# Editing a nanobody against a Bacillota metal-binding protein

The target is a metal-binding protein from Bacillota, or possibly one domain of it: MKAYLQNGNFSEIKAIDDVHCIHITQEVRDRCADNYCGFYGKNYMCPPSVGDLEYYQKLILTYQKGLIFSKIYALKNKYDHQGMVNSGLEFRDAIQKINKAAKAENRDCLFFTAGTCSICETCAILSQEPCRFPDETMPSLEASGIDVVTLSRDLGMNYNNGPNKVTYFGLVLYQD

The starting binder was a 112-residue nanobody: EVQLVESGGGLVQAGGSLRLSCVASGITIGGNAMAWYRQPPGNERDWVATIRNGKAVSADSVKGRFTVSRDNAKNTLYLQMNSLEPEDTATYYCWDQNRIIWGQGTLVTVSS

A model of the two together, with the target as the first chain:
Amino acid sequence: MKAYLQNGNFSEIKAIDDVHCIHITQEVRDRCADNYCGFYGKNYMCPPSVGDLEYYQKLILTYQKGLIFSKIYALKNKYDHQGMVNSGLEFRDAIQKINKAAKAENRDCLFFTAGTCSICETCAILSQEPCRFPDETMPSLEASGIDVVTLSRDLGMNYNNGPNKVTYFGLVLYQD
Amino acid sequence: EVQLVESGGGLVQAGGSLRLSCVASGITIGGNAMAWYRQPPGNERDWVATIRNGKAVSADSVKGRFTVSRDNAKNTLYLQMNSLEPEDTATYYCWDQNRIIWGQGTLVTVSS
């Protein structure tokens, strides 16, 4: 699994030897609903359509190992909104490509991304149509209720990386 | 038009078994998450089991007794229910994440 992540040029990668250290809480899921203003109910990978917390709690326990990873992006300044949008899109696109490569080799893995699904410019849920790329979507850490702040801190990762930067986190769970 | 049609419900004695089916039309099932939910009389709808990419998980209340599976060639989701208890009495609903649609439901009644 770690070899697949090399293609993403991630800033930090830490191993998770026991998936029981990954905590899912309603508090994190509730912050997702608050923090995704304009996207709650407007994307298949956001609540409520993303699925129940109990489902994610059980799903995580079907994997043996994980990798938490991050990427730091430089912004022009504190007002670089377009830089934040573009870096988020690049981060999710990199993970999507890695996921496709791993699945093409029949790897049993589950990726979690930062922010909501951005494969489509406008999610098909808004027109009440089926998801256009159901095999490519991935849940976000927050929508899944994963406390990435605690997890990254316990593993010695840098959560804040200074001024004029944004840091995105991802997670992959796998069997071998 | 996308539709989910549940079948296989009915009256069964405690300790018995049933197999529920959910046939999807207007959409091809594959990598999407599909689930079973149930609504006991006078209660809210509860999560029962989900399958995604061949990986199945279930709620603690049905662990070891109910098995969700999917046959992509038949575009059908299944719920095998064993060792049924009166507390399993509910209307069972099929759910597809990619459309946020529910079937019409199939009633399961477990008599003591």

The site combines a helical face of the target, including Y55, K58 and L59, with loops carrying Y44 and the stretch from Q128 to T137. The nanobody's framework and CDR2 lay against the helical face, while CDR1 and CDR3 reached the loops. Residues are numbered sequentially along each chain, not by an antibody scheme.

Nothing here was measured: all structures and effects on binding are model predictions. Each variant was built on the baseline, the best design up to that point, and compared with it.

## 1. S58D + N98D

In CDR2, S58 only grazed target K58. In CDR3, N98 lay against target C131 and hydrogen-bonded through its backbone to target Y44 and C131.

Predicted binding was essentially unchanged, so the starting design remained the baseline. D58 formed a backbone hydrogen bond to target K58, while D98 kept the old bonds and also reached target P134. Backbone bonds need no particular side chain, which may explain the tolerance.

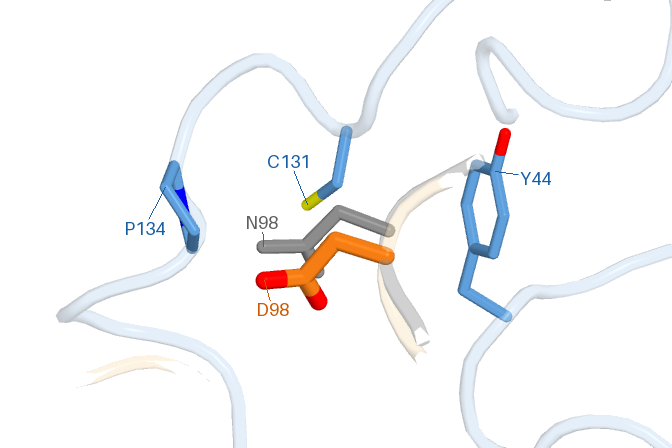
N98D beside target Y44, C131 and P134, with the old side chain gray, the new one orange and target residues blue. Here and below, any dashes link polar atoms that lie close in one sampled model; the text goes by what most predictions agree on, which may be fewer bonds.

## 2. R52I + N98D

R52, in CDR2, made only glancing contact with target Y55 and P139. N98 held CDR3 against target Y44 and C131.

The variant scored far below the baseline and could not be placed reliably on the target. Since N98D had been tolerated in variant 1, suspicion falls on R52I, although arginine's sparse contacts do not explain such a loss.

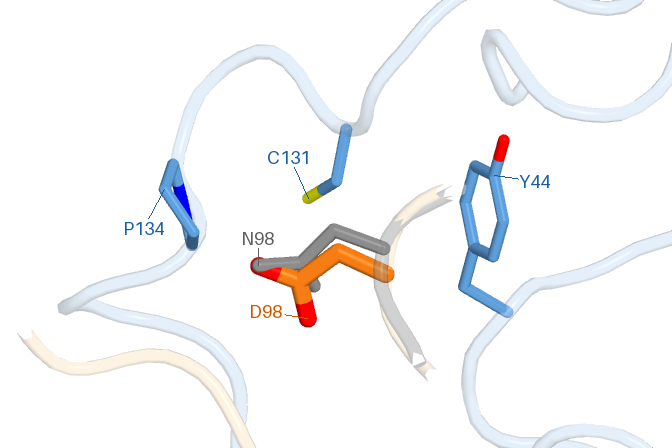
N98D overlaid on the earlier pose, near target Y44, C131 and P134.

## 3. T50V + I100V

T50, in CDR2, rested on target Y55. I100, in CDR3, nestled against target Y44, S49 and I125.

The pair underperformed badly in silico, leaving the binding geometry uncertain. Valine removes threonine's hydroxyl and shortens isoleucine by a carbon. Either small change could have spoiled a close fit.

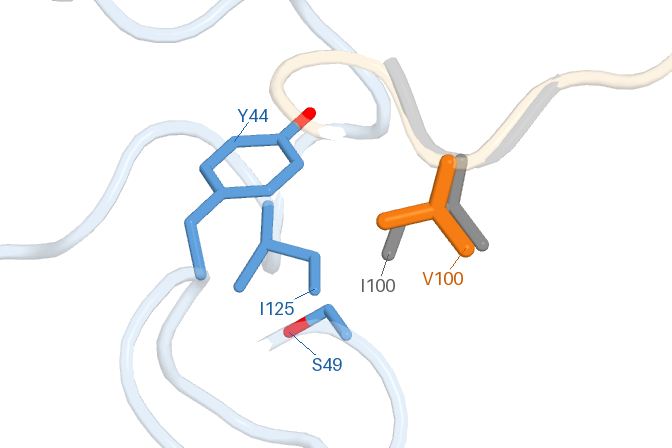
I100V laid onto the earlier pose, with target Y44, S49 and I125.

## 4. K55R + N98D

The binder's K55, in CDR2, lay along target L59 and Y63 and formed a salt bridge with target D108. N98 again contributed its backbone bonds.

The variant scored level with the baseline and was not kept. R55 preserved the salt bridge and added hydrogen bonds to target T62 and Y63, while D98 behaved as in variant 1. Either long, positive side chain seems to suit this spot.

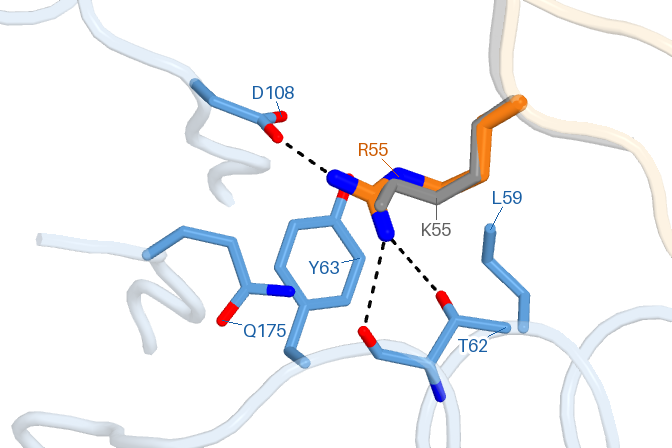
K55R among target L59, T62, Y63, D108 and Q175.

## 5. S58N + N98R

These edits replaced the serine skimming target K58 and the asparagine beside target Y44 and C131.

Predicted binding barely moved, and the baseline stood. N58 remained peripheral. R98 kept the backbone bond to target Y44 and touched C131 and P134, but lost the backbone pairing with C131. With both aspartate and arginine tolerated, charge at binder position 98 appears unimportant.

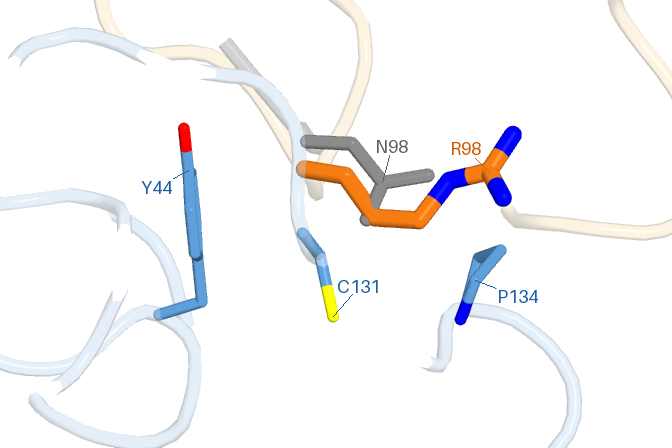
N98R next to target Y44, C131 and P134.

## 6. S58W + N98V

The same positions changed again: S58 at the fringe of target K58, and N98 against target C131.

Predicted binding was sharply reduced, and no dependable pose emerged. Tryptophan may be too bulky, or valine's branching may distort the CDR3 backbone; the pair cannot separate these explanations.

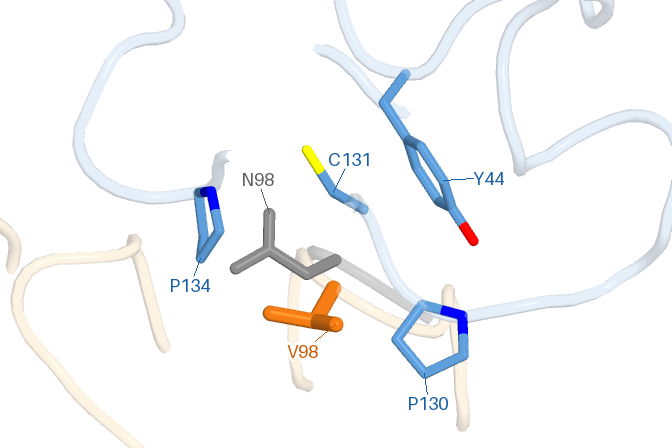
N98V superimposed on the earlier pose, by target Y44, P130, C131 and P134.

## 7. I100M

This edit alone replaced the isoleucine touching target Y44, S49 and I125.

It was predicted to impair binding. M100 still met target Y44 and S49 but lost I125, and the neighboring N98 lost its backbone bond to target Y44. Methionine is also hydrophobic, so isoleucine's compact, branched shape probably matters.

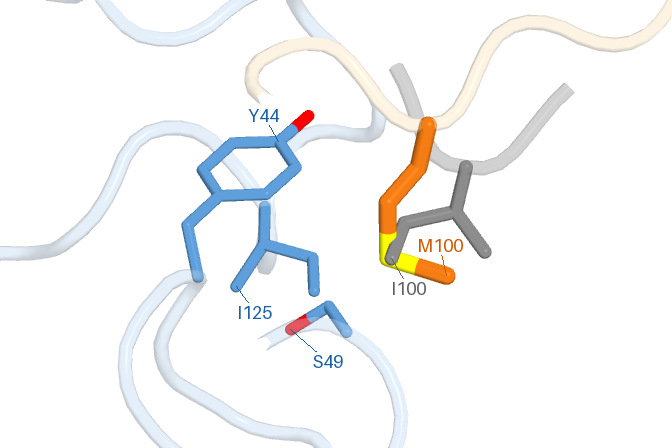
I100M with target Y44, S49 and I125.

## 8. Q97F + I100N

Q97, in CDR3, hydrogen-bonded to the backbone of target S49 and V50. I100 supplied the nonpolar contact with target Y44 and I125.

The variant fell far below the baseline in silico, with no trustworthy pose. Phenylalanine cannot make glutamine's side-chain bonds, and asparagine puts a polar group on a largely hydrophobic patch. Both are plausible causes.

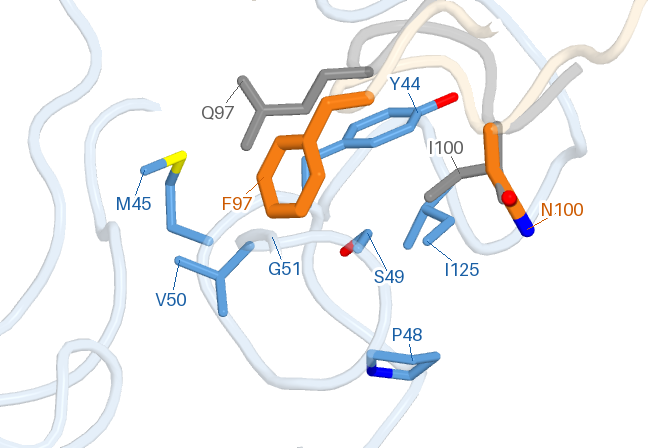
Q97F + I100N overlaid on the earlier pose, around target Y44, S49, V50 and I125.

## 9. G31D + T50N

G31, in CDR1, made a backbone hydrogen bond to target D135, while T50 sat against target Y55.

Predicted binding dropped steeply, and the binder's placement was uncertain. An aspartate beside target D135 could be repelled, and asparagine may fit the tyrosine ring less well than threonine.

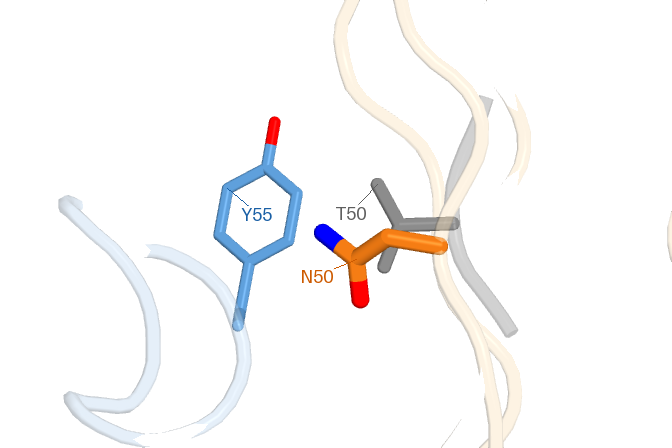
T50N beside target Y55.

## 10. V57D + S58D

V57, in CDR2, covered target Y55 and K58, with S58 just brushing the latter.

The variant underperformed in silico. The binder adopted a different pose, with D57 faintly touching target Q128 and D58 making no lasting contact. S58D had been tolerated earlier, so replacing a nonpolar contact with a charge at position 57 is the likelier cause.

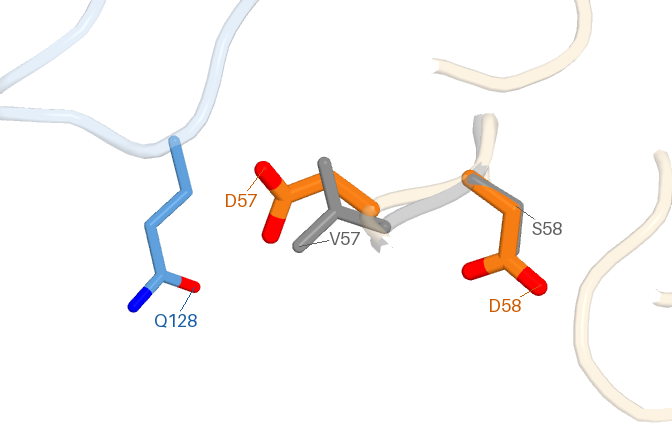
V57D + S58D near target Q128, with the old binder laid onto the new pose.

## 11. N32Q + N53R

Both asparagines sat at the rim: N32, in CDR1, grazed target P134 and D135, and N53, in CDR2, grazed target K103.

Predicted binding was improved, and this variant became the baseline. Q32 settled against target P134, R53 lay against target K103, and I100 gained contact with target Q128. Longer side chains may have closed gaps, though neither edit can be credited alone.

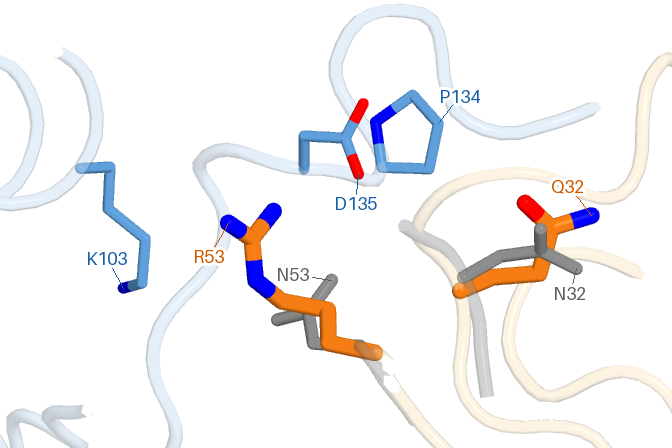
N32Q + N53R with target K103, P134 and D135.

## 12. R52K + N98K

In the new baseline, R52 hydrogen-bonded to the backbone of target T137. N98 bonded to target Y44 and touched C131 and P134.

The pair was predicted to impair binding severely. K52 lost the hydrogen bond, and K98 kept Y44 but traded C131 for P130. Binder G31 also lost its bond to target D135. Preserving the charge at position 52 may not replace arginine's bonding geometry, though K98 could share the blame.

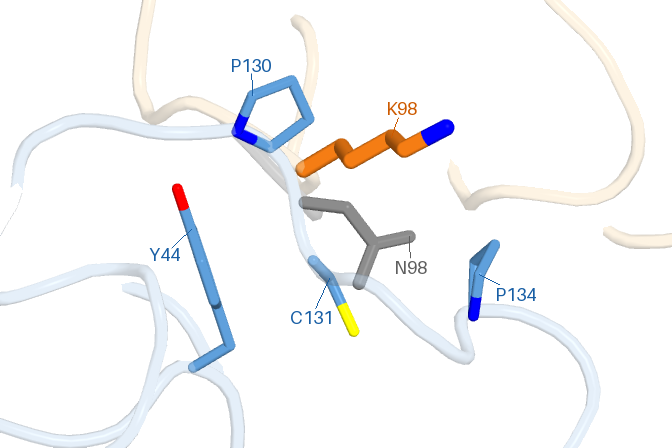
N98K near target Y44, P130, C131 and P134.

## 13. N98G

This edit removed the side chain lying against target C131 and P134, at the position whose backbone bonded to Y44.

The variant scored far below the baseline. The pose shifted, G98 made no persistent contact, and even framework Y37 and W47 lost packing against target D52 and K58, respectively. Glycine can still form backbone bonds, so added flexibility and lost side-chain packing probably unseated CDR3.

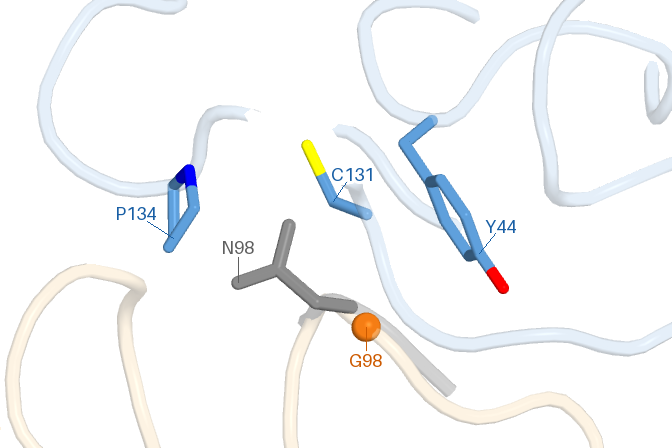
N98G with target Y44, C131 and P134.

## 14. G31Y + S58I

G31 provided the backbone bond to target D135, and S58 remained at the edge of target K58.

Predicted binding was greatly reduced. Both new side chains only skimmed those partners. The D135 bond vanished, as did R52's bond to target T137 and the contacts of binder V2 and I27 with target P130. A tyrosine may crowd this loop, but S58I was not tested separately.

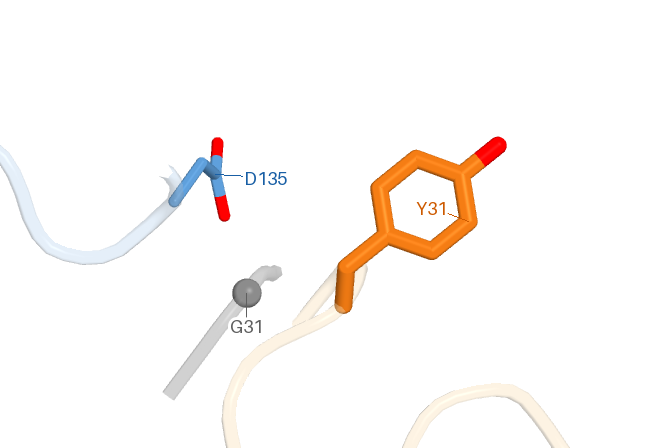
G31Y beside target D135.

## 15. Q32N + R99T

Q32, which rested on target P134, reverted to asparagine. R99, in CDR3, by now had only a faint contact with target Y44.

The variant outperformed the baseline in silico and replaced it. N32 kept P134 and hydrogen-bonded to target T137, while T99 lay against target P130. R53 gained a bond to the target's P134 backbone, although G31 lost its bond to D135. The shorter side chains may let these loops sit together more comfortably.

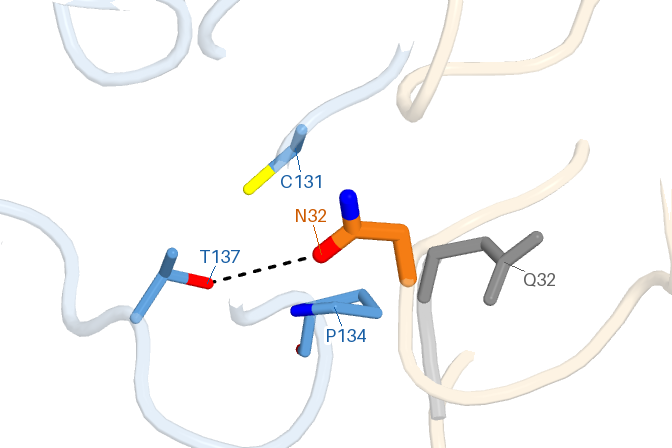
Q32N near target C131, P134 and T137.

## 16. R53G

R53 now hydrogen-bonded to the backbone of target P134, D135 and T137, and leaned against D135.

Removing its side chain was predicted to improve binding, and the edit was kept. G53 made no steady contact and R52 lost its bond to target T137, while binder K55 gained a bond to the target's T62 backbone and V2 regained target P130. The contacts do not readily explain the gain; glycine may have relaxed CDR2.

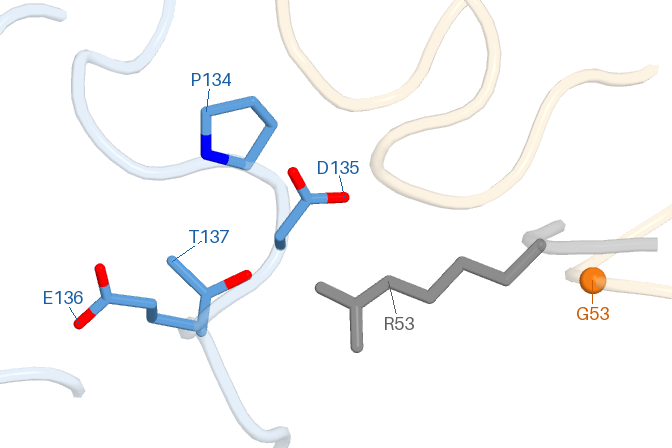
R53G alongside target P134, D135, E136 and T137.

## What the predictions favor

Variant 16 was the best design, scoring far above the start with a confidently modelled interface. Its net edits were N53G + R99T: EVQLVESGGGLVQAGGSLRLSCVASGITIGGNAMAWYRQPPGNERDWVATIRGGKAVSADSVKGRFTVSRDNAKNTLYLQMNSLEPEDTATYYCWDQNTIIWGQGTLVTVSS

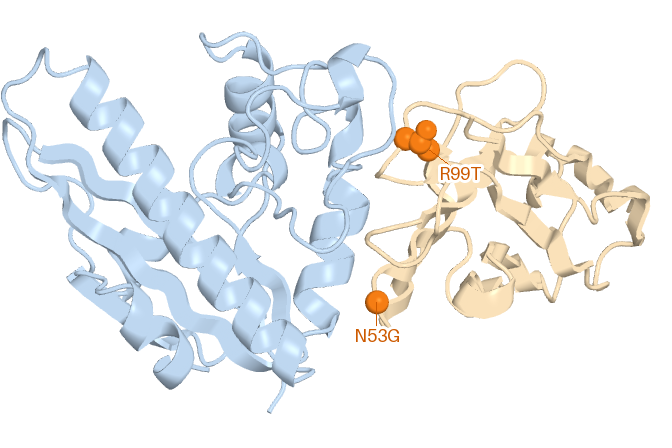
The final complex, with the target pale blue, the binder pale orange and the changed positions as orange spheres.

On the helical face, the predictions favor keeping the binder's aromatic Y37 and W47 by target D52, and compact T50 and nonpolar V57 against target Y55. Binder position 55 suits lysine or arginine, reaching target D108, while binder D60 pairs with target K58.

In CDR3, they favor a hydrogen-bond donor like Q97 for the backbone of target S49 and V50, and isoleucine at 100 against target Y44 and I125. Position 98 appears to need a side chain that holds it against target C131: asparagine, aspartate and arginine all served. At the rim, the best combination had N32 bonding to target T137, threonine at 99 and glycine at 53.

The clearest things to avoid are glycine at 98 and methionine at 100. Paired edits also argue, less directly, against replacing binder G31, T50 or R52, putting a charge at 57, or adding hydrophobic bulk at 58. Extra hydrogen bonds alone were a poor guide to predicted binding.